Student: The target is the alkaline phosphatase synthesis transcriptional regulatory protein PhoP from Microcella alkaliphila: MREGFDSAATITMSAVEPPTPVRLDLSRHAVVRGHTVIPLSVREVEALALLAAEPGRVVRRSELTTAIWGDDPPSGARALDMVIRRIREKLGPGGDAIRSVRGAGFVLVSHPSLEVTARPA

The starting nanobody, numbered sequentially, is: QVQLQESGGGLVQAGGSLRLSCAASGSIGDIYLATWYRQAPGKQREWVATMSRRGVKIYASSVEGRFTLSRDNAKNTVYLQMNSLKPEDTAVYYCNLFVSGGFYWGQGTQVTVSS

In silico complex, binder last:
Amino acid sequence: MREGFDSAATITMSAVEPPTPVRLDLSRHAVVRGHTVIPLSVREVEALALLAAEPGRVVRRSELTTAIWGDDPPSGARALDMVIRRIREKLGPGGDAIRSVRGAGFVLVSHPSLEVTARPA
Amino acid sequence: QVQLQESGGGLVQAGGSLRLSCAASGSIGDIYLATWYRQAPGKQREWVATMSRRGVKIYASSVEGRFTLSRDNAKNTVYLQMNSLKPEDTAVYYCNLFVSGGFYWGQGTQVTVSS
């Protein structure tokens, strides 16, 4: 394809950048979206740290609820789903990286809209 | 301001035991999560074990049954008891603490398991 005076298409292709991934910064307990820093709650960090500890590992619902609430999970089986929903909302397009696994739990997978950082000092 | 001091690493023969400590200085409040990672030379960091605020403990499959987390809240210290050590456990072990005021890492402690 010859690039001539199709400058709008060329500029569009050159100016079209992949969506900037949302950064999950576990060291800051925050989601960073461009210049915006969105803090995570304690429960959200607990869930995310467990999911991100070994990406690709299905983390069972019982593992997540136990890690967050111990032997005293809240009544009404929806508390974990609310935590996951809030995480996905904060991650925006990156929320698709948290997949539900029917009958098992959740898994964090690679996703072009999400970058995870949690490094030793 | 919180500082973490890791200790307890060293050289041990296969089948032996070590106890790692991660001591936090200063006033930290509650420890919400305590996590150990390890990294062998030339390899990616590997998750080892996590303990929740409520004392629930989870382990990587490679260490389950051999490693045990515990803590002493009065001393602001988290422990990793490592039994039945294998040469594959050789790595620098890093402690990570999530507390009310932040997310802190230790400097790492070397564990070397000889065959």

Tutor: All structures and binding outcomes here are predicted rather than measured.

Student: What does Gly102→Arg/Phe103→Met do in the nanobody's CDR3?

Tutor: Predicted binding is weaker. Phe103 lies against the target's Leu26, Ser27 and His29, while Gly102 only grazes His29. The variant has no reliable pose, but methionine may cover that patch less well than a flat ring.

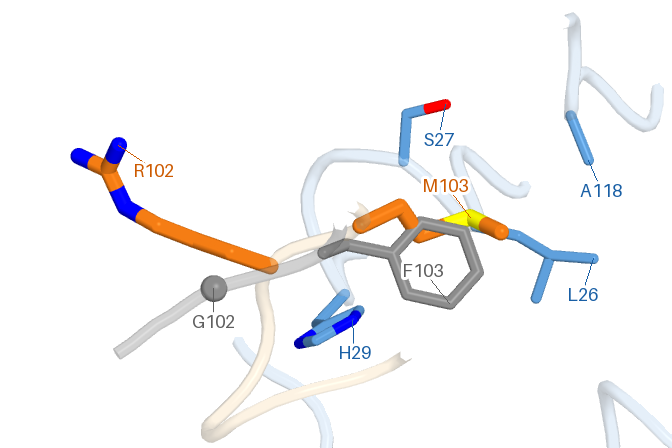
Gly102→Arg/Phe103→Met overlaid on the earlier pose, with old side chains gray, new ones orange, and target Leu26, Ser27 and His29 blue. Here and below, any dashes link polar atoms that lie close in one sampled model; the text counts only contacts that most of the models share.

Student: And Ser52→Asp/Ile58→Val in CDR2?

Tutor: The modelled interaction gets much weaker. Ser52 normally meets target Ala67, and Ile58 meets target Leu50. Adding charge beside one nonpolar residue and withdrawing carbon from another could both hurt, though the new placement is uncertain.

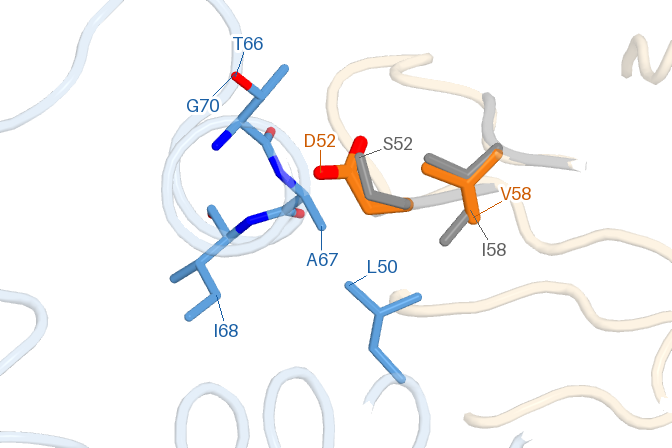
Ser52→Asp/Ile58→Val overlaid on the earlier pose, near target Leu50 and Ala67.

Student: What about Val56→Trp/Val99→Ile?

Tutor: This design is predicted to bind more weakly. Val56 in CDR2 rests on target Thr66 and Ala67, whereas Val99 in CDR3 hardly reaches target His29. No dependable pose emerges; tryptophan may be too bulky against that helix.

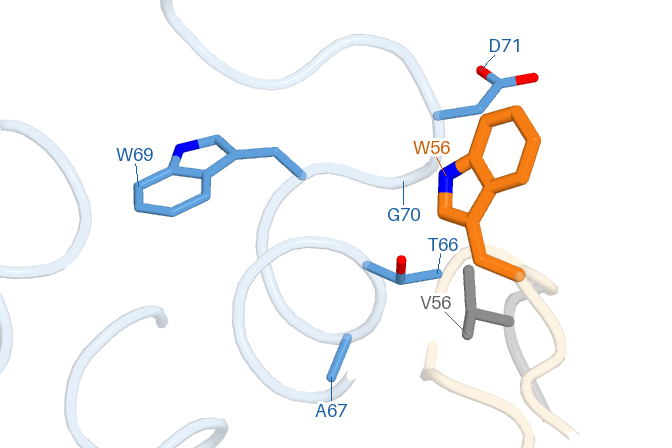
Val56→Trp beside target Thr66, Ala67 and Trp69.

Student: How does Phe98→Lys/Gly102→Ser fare?

Tutor: Predicted binding weakens. Phe98 in CDR3 contacts target His29, Val42 and Val45. The variant cannot be placed with confidence, but a charged lysine plausibly suits those valines poorly.

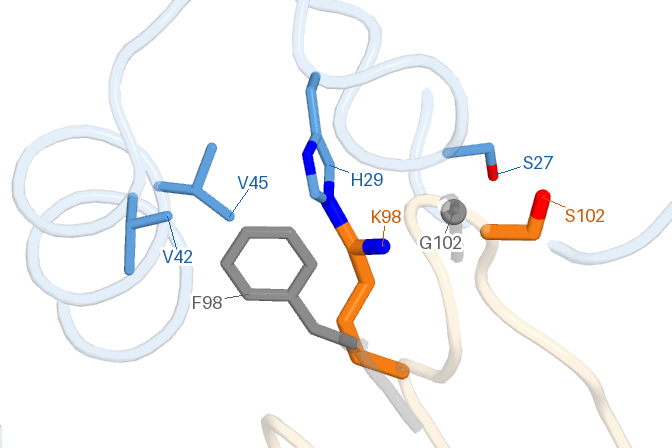
Phe98→Lys/Gly102→Ser with target His29, Val42 and Val45.

Student: And Arg54→His/Ile58→Glu?

Tutor: The modelled interaction is weaker, so the start remains the running best. Arg54 in CDR2 leans on target Trp69 and Gly70. The new contacts are unclear, although glutamate would bring charge to where Ile58 meets the target's hydrophobic Leu50.

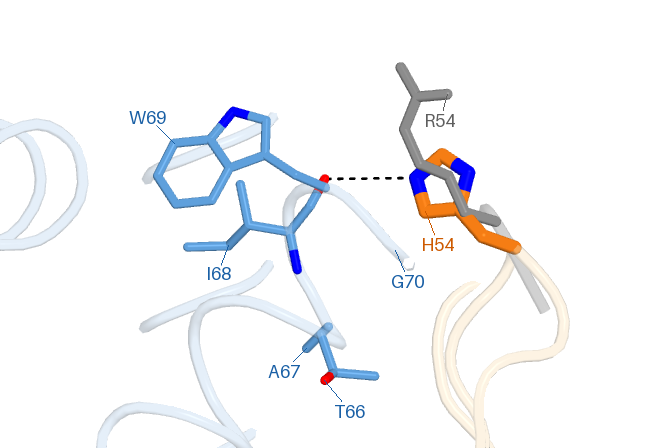
Arg54→His near target Thr66, Trp69 and Gly70.

Student: What happens with Arg54→His/Gly102→Arg?

Tutor: It is predicted to bind far more tightly and becomes the running best. His54 keeps target Trp69 and Gly70 and adds Thr66, perhaps because a compact ring fits this helix end. Arg102 has no stable target contact, but binder Phe103 gains target Val45.

Neither mutation can take sole credit. Both appear in earlier losing designs, which casts suspicion on their partners there, Phe103→Met and Ile58→Glu.

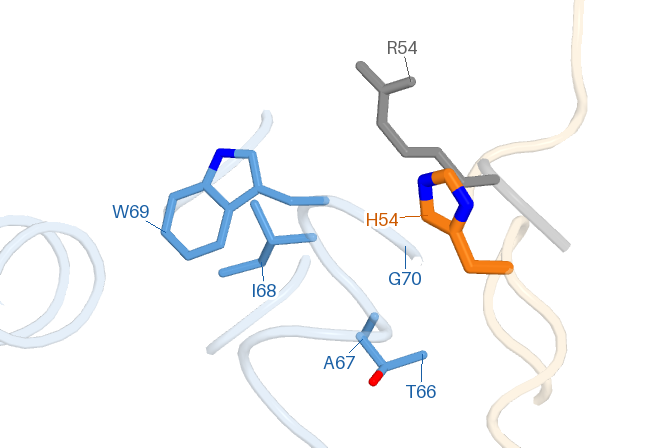
Arg54→His alongside target Thr66, Ala67, Trp69 and Gly70.

Student: From there, what does Leu33→Arg/Phe103→Tyr do?

Tutor: Predicted binding is much weaker, with no trustworthy pose. Leu33 in CDR1 touches target Val45 and Ala49, and Phe103 also reaches Val45. Both mutations add polar groups to a largely nonpolar area, a possible cause.

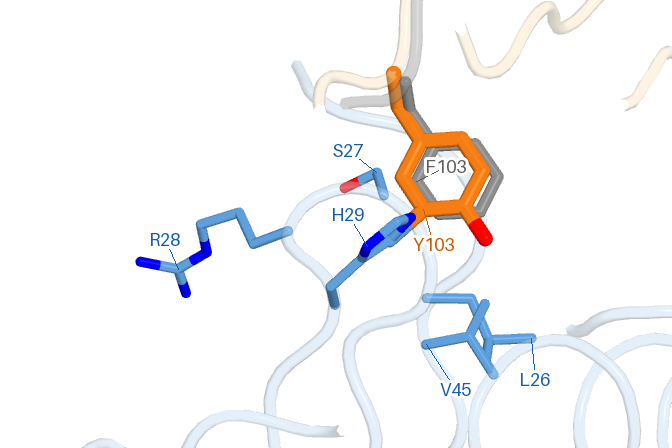
Phe103→Tyr with target Leu26, Ser27, His29 and Val45.

Student: And His54→Leu/Gly101→Gln?

Tutor: The modelled interaction weakens greatly. In the running best, His54 contacts target Thr66, Trp69 and Gly70, and Gly101 in CDR3 makes a backbone hydrogen bond to target His29. Leucine may substitute poorly for the ring, but the variant's contacts are unresolved.

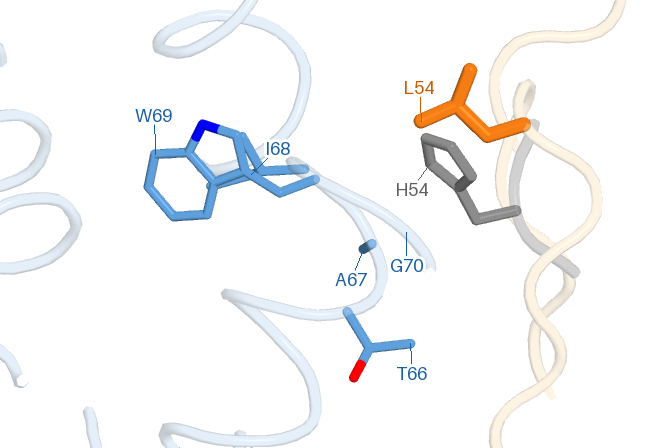
His54→Leu beside target Thr66, Trp69 and Gly70.

Student: What about Val56→Ile/Gly101→Arg?

Tutor: It is predicted to bind more weakly. Ile56 keeps target Thr66 but trades Ala67 for Glu63. Arg101 preserves the backbone bond to target His29, and binder Leu33 gains target Glu46. These contacts do not clearly explain the decline.

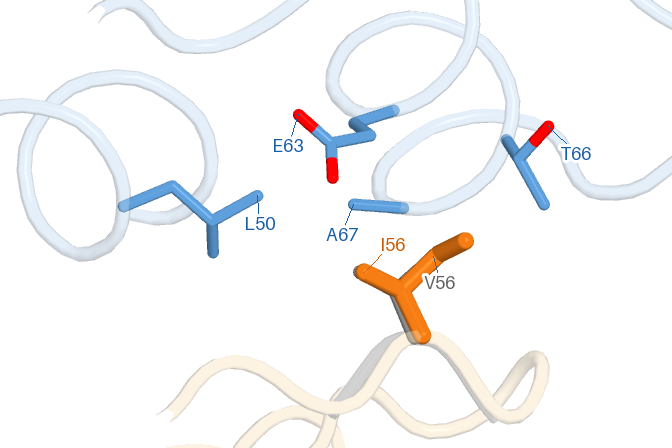
Val56→Ile among target Leu50, Glu63, Thr66 and Ala67.

Student: How does Phe98→Leu/Gly101→Ala compare?

Tutor: Predicted binding is far weaker. Leu98 touches target His29 instead of Val42 and Val45, and binder His54 loses target Thr66. Ala101 retains the backbone bond, so losing the ring's cover over the valines seems the likelier cause.

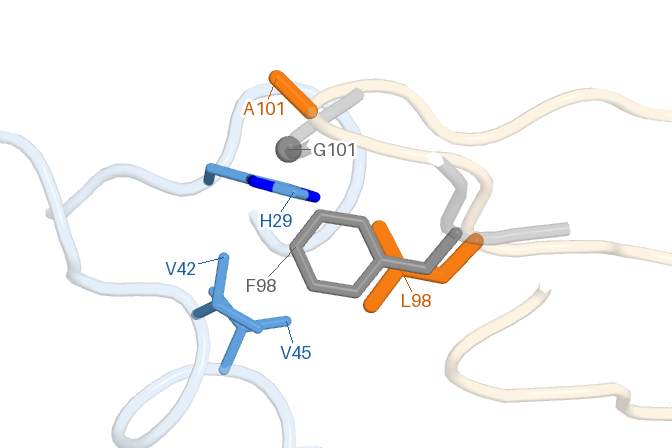
Phe98→Leu/Gly101→Ala with target His29, Val42 and Val45.

Student: And Ile58→Leu/Phe98→Ser?

Tutor: The modelled interaction gets much weaker. Leu58 keeps target Leu50 but loses Arg57. Ser98 hydrogen-bonds to target His29 while leaving the valines, and binder His54 again loses target Thr66. A small polar group apparently cannot replace broad hydrophobic contact.

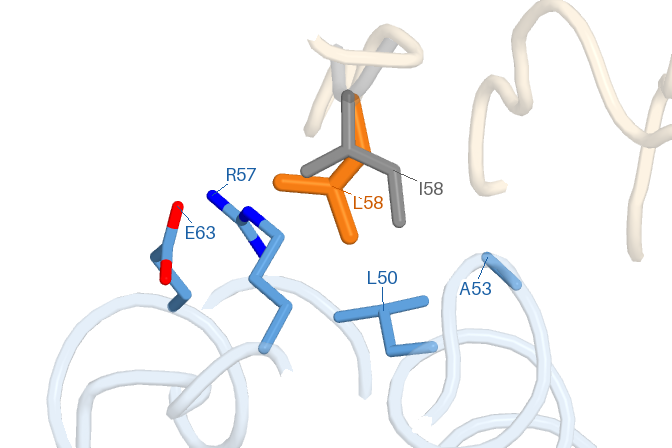
Ile58→Leu near target Leu50, Ala53 and Arg57.

Student: What comes of His54→Ile/Val56→Leu?

Tutor: This design is predicted to bind far more weakly and has no convincing pose. His54 and Val56 together cover target Thr66, Ala67, Trp69 and Gly70. Both replacements are hydrophobic, so shape probably matters here more than greasiness.

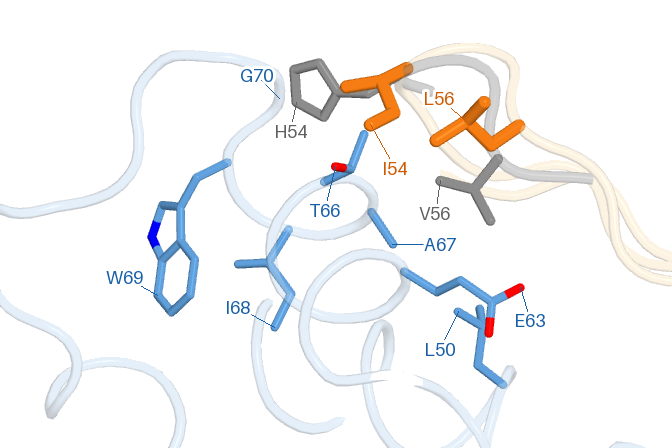
His54→Ile/Val56→Leu overlaid on the earlier pose, by target Thr66, Ala67 and Trp69.

Student: And Ser52→Phe/Phe98→Leu?

Tutor: Predicted binding is weaker. Phe52 keeps target Ala67 and adds Glu46 and Leu50, while Leu98 holds target Val42 but not Val45. Binder Trp105 gains target Ser27. However, binder Arg53 loses its salt bridge to target Glu46, and binder Trp47 and His54 lose target Glu54 and Thr66, respectively. The new ring may win contacts by displacing its neighbours.

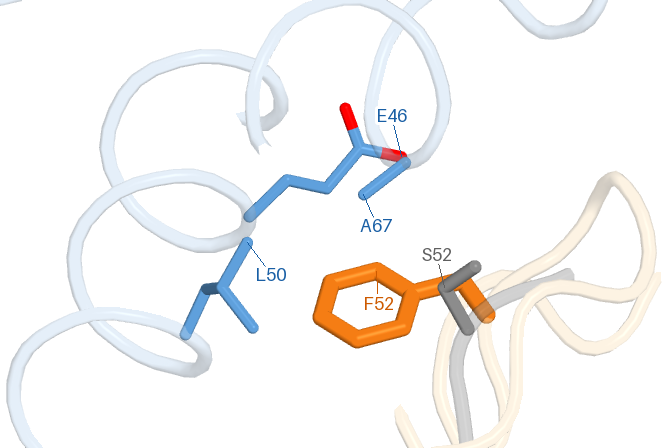
Ser52→Phe with target Glu46, Leu50 and Ala67.

Student: What does Arg53→Asn/Phe103→Trp do?

Tutor: The modelled interaction becomes far weaker, and the pose is uncertain. Neutral asparagine cannot reproduce the CDR2 salt bridge from Arg53 to target Glu46, and tryptophan may crowd the target's Leu26 and His29. Either could be responsible.

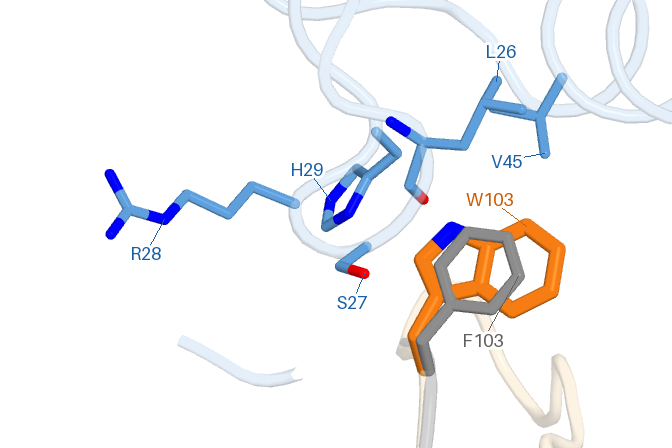
Phe103→Trp overlaid on the earlier pose, near target Leu26, His29 and Val45.

Student: How about Tyr59→Ile/Gly101→Asp?

Tutor: Predicted binding is stronger, and both mutations carry forward. Tyr59 in CDR2 has no persistent target contact, whereas Ile59 makes a backbone hydrogen bond to target Arg57. Asp101 keeps the backbone bond to target His29, and binder Leu33 gains target Glu46. The benefit may come from how the backbone settles.

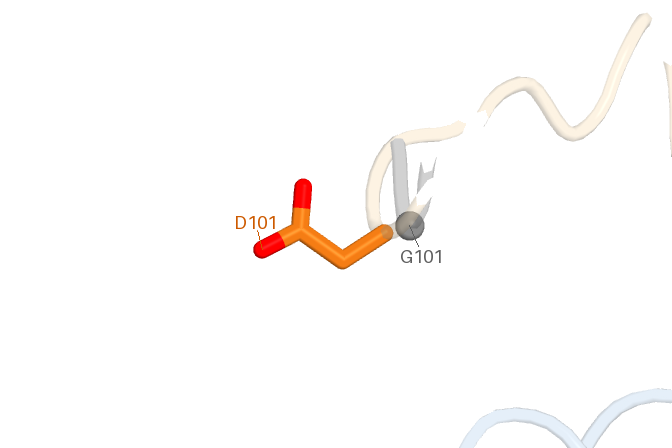
Gly101→Asp, with no target residue near enough to be drawn.

Student: And Tyr32→Arg/Ile58→Leu?

Tutor: It is predicted to bind more tightly, making it the running best. Arg32 in CDR1 keeps tyrosine's contact with target Val42 and adds a salt bridge to Glu46, while Leu58 still meets target Leu50. Binder Leu33 loses target Val45 and Ala49, and binder Tyr37 loses target Ala118. The charge pairing plausibly outweighs those losses, though it is not tested alone.

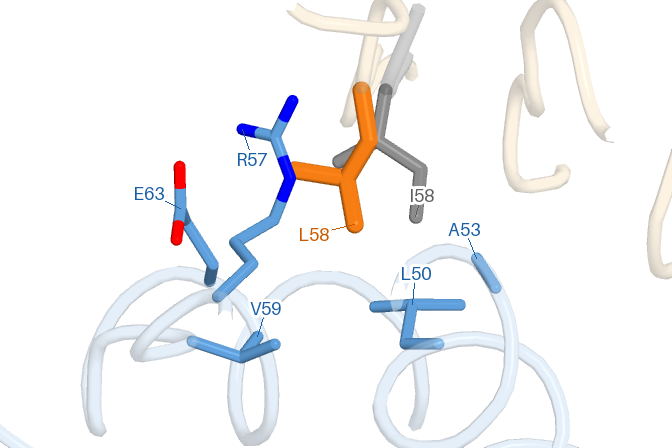
Ile58→Leu beside target Leu50, Ala53, Arg57 and Val59.

Student: What happens with Ser100→Gly/Asp101→Gly?

Tutor: Predicted binding is about unchanged, so the running best stays. Ser100's faint touch on target Val42 disappears, and binder Phe103 loses target His29. Gly101 still makes the backbone bond to His29, suggesting that the aspartate side chain is dispensable.

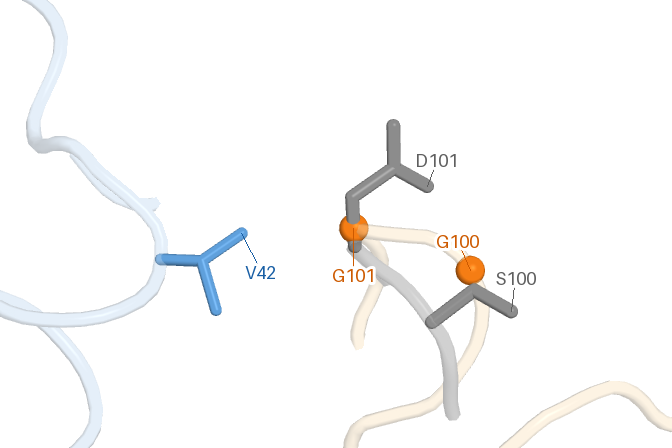
Ser100→Gly/Asp101→Gly near target Val42.

Student: Which design is best overall?

Tutor: The one carrying Tyr32→Arg/Arg54→His/Ile58→Leu/Tyr59→Ile/Gly101→Asp/Gly102→Arg. It is predicted to bind far more tightly than the start, with a confidently modelled interface. Its sequence is: QVQLQESGGGLVQAGGSLRLSCAASGSIGDIRLATWYRQAPGKQREWVATMSRHGVKLIASSVEGRFTLSRDNAKNTVYLQMNSLKPEDTAVYYCNLFVSDRFYWGQGTQVTVSS

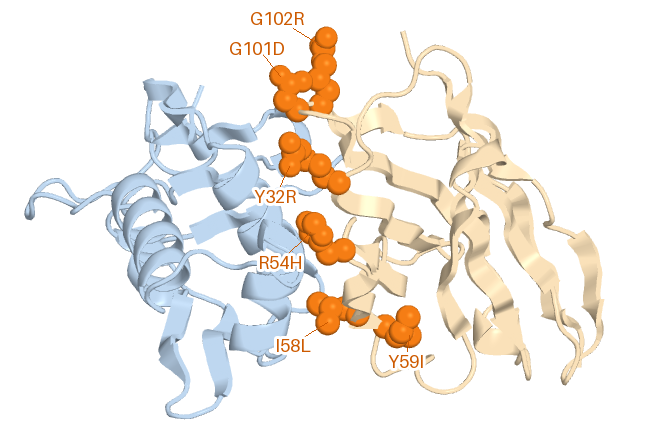
The whole final complex, with the target pale blue, the binder pale orange and side chains that differ from the start as orange spheres.

Student: So what does this target want from a binder?

Tutor: The predictions favor phenylalanines at binder positions 98 and 103, covering the target patch around His29 and Val45, and arginine at 32 to pair with target Glu46. In CDR2, they favor a small Ser52, His54 and a compact Val56 along the target stretch from Thr66 to Gly70, with leucine or isoleucine at 58 against target Leu50.

Binder positions 59 and 101 contribute backbone hydrogen bonds. The framework extends the interface, with Trp47 and Ser61 meeting target Glu54, and Arg45 and Trp105 meeting target Arg119.

Because the mutations come in pairs, individual preferences remain inferences. Still, the predictions argue against replacing either phenylalanine, putting acids at 52 or 58, adding bulk at 52 or 56, using aliphatic residues at 54, or giving up Leu33 or Arg53.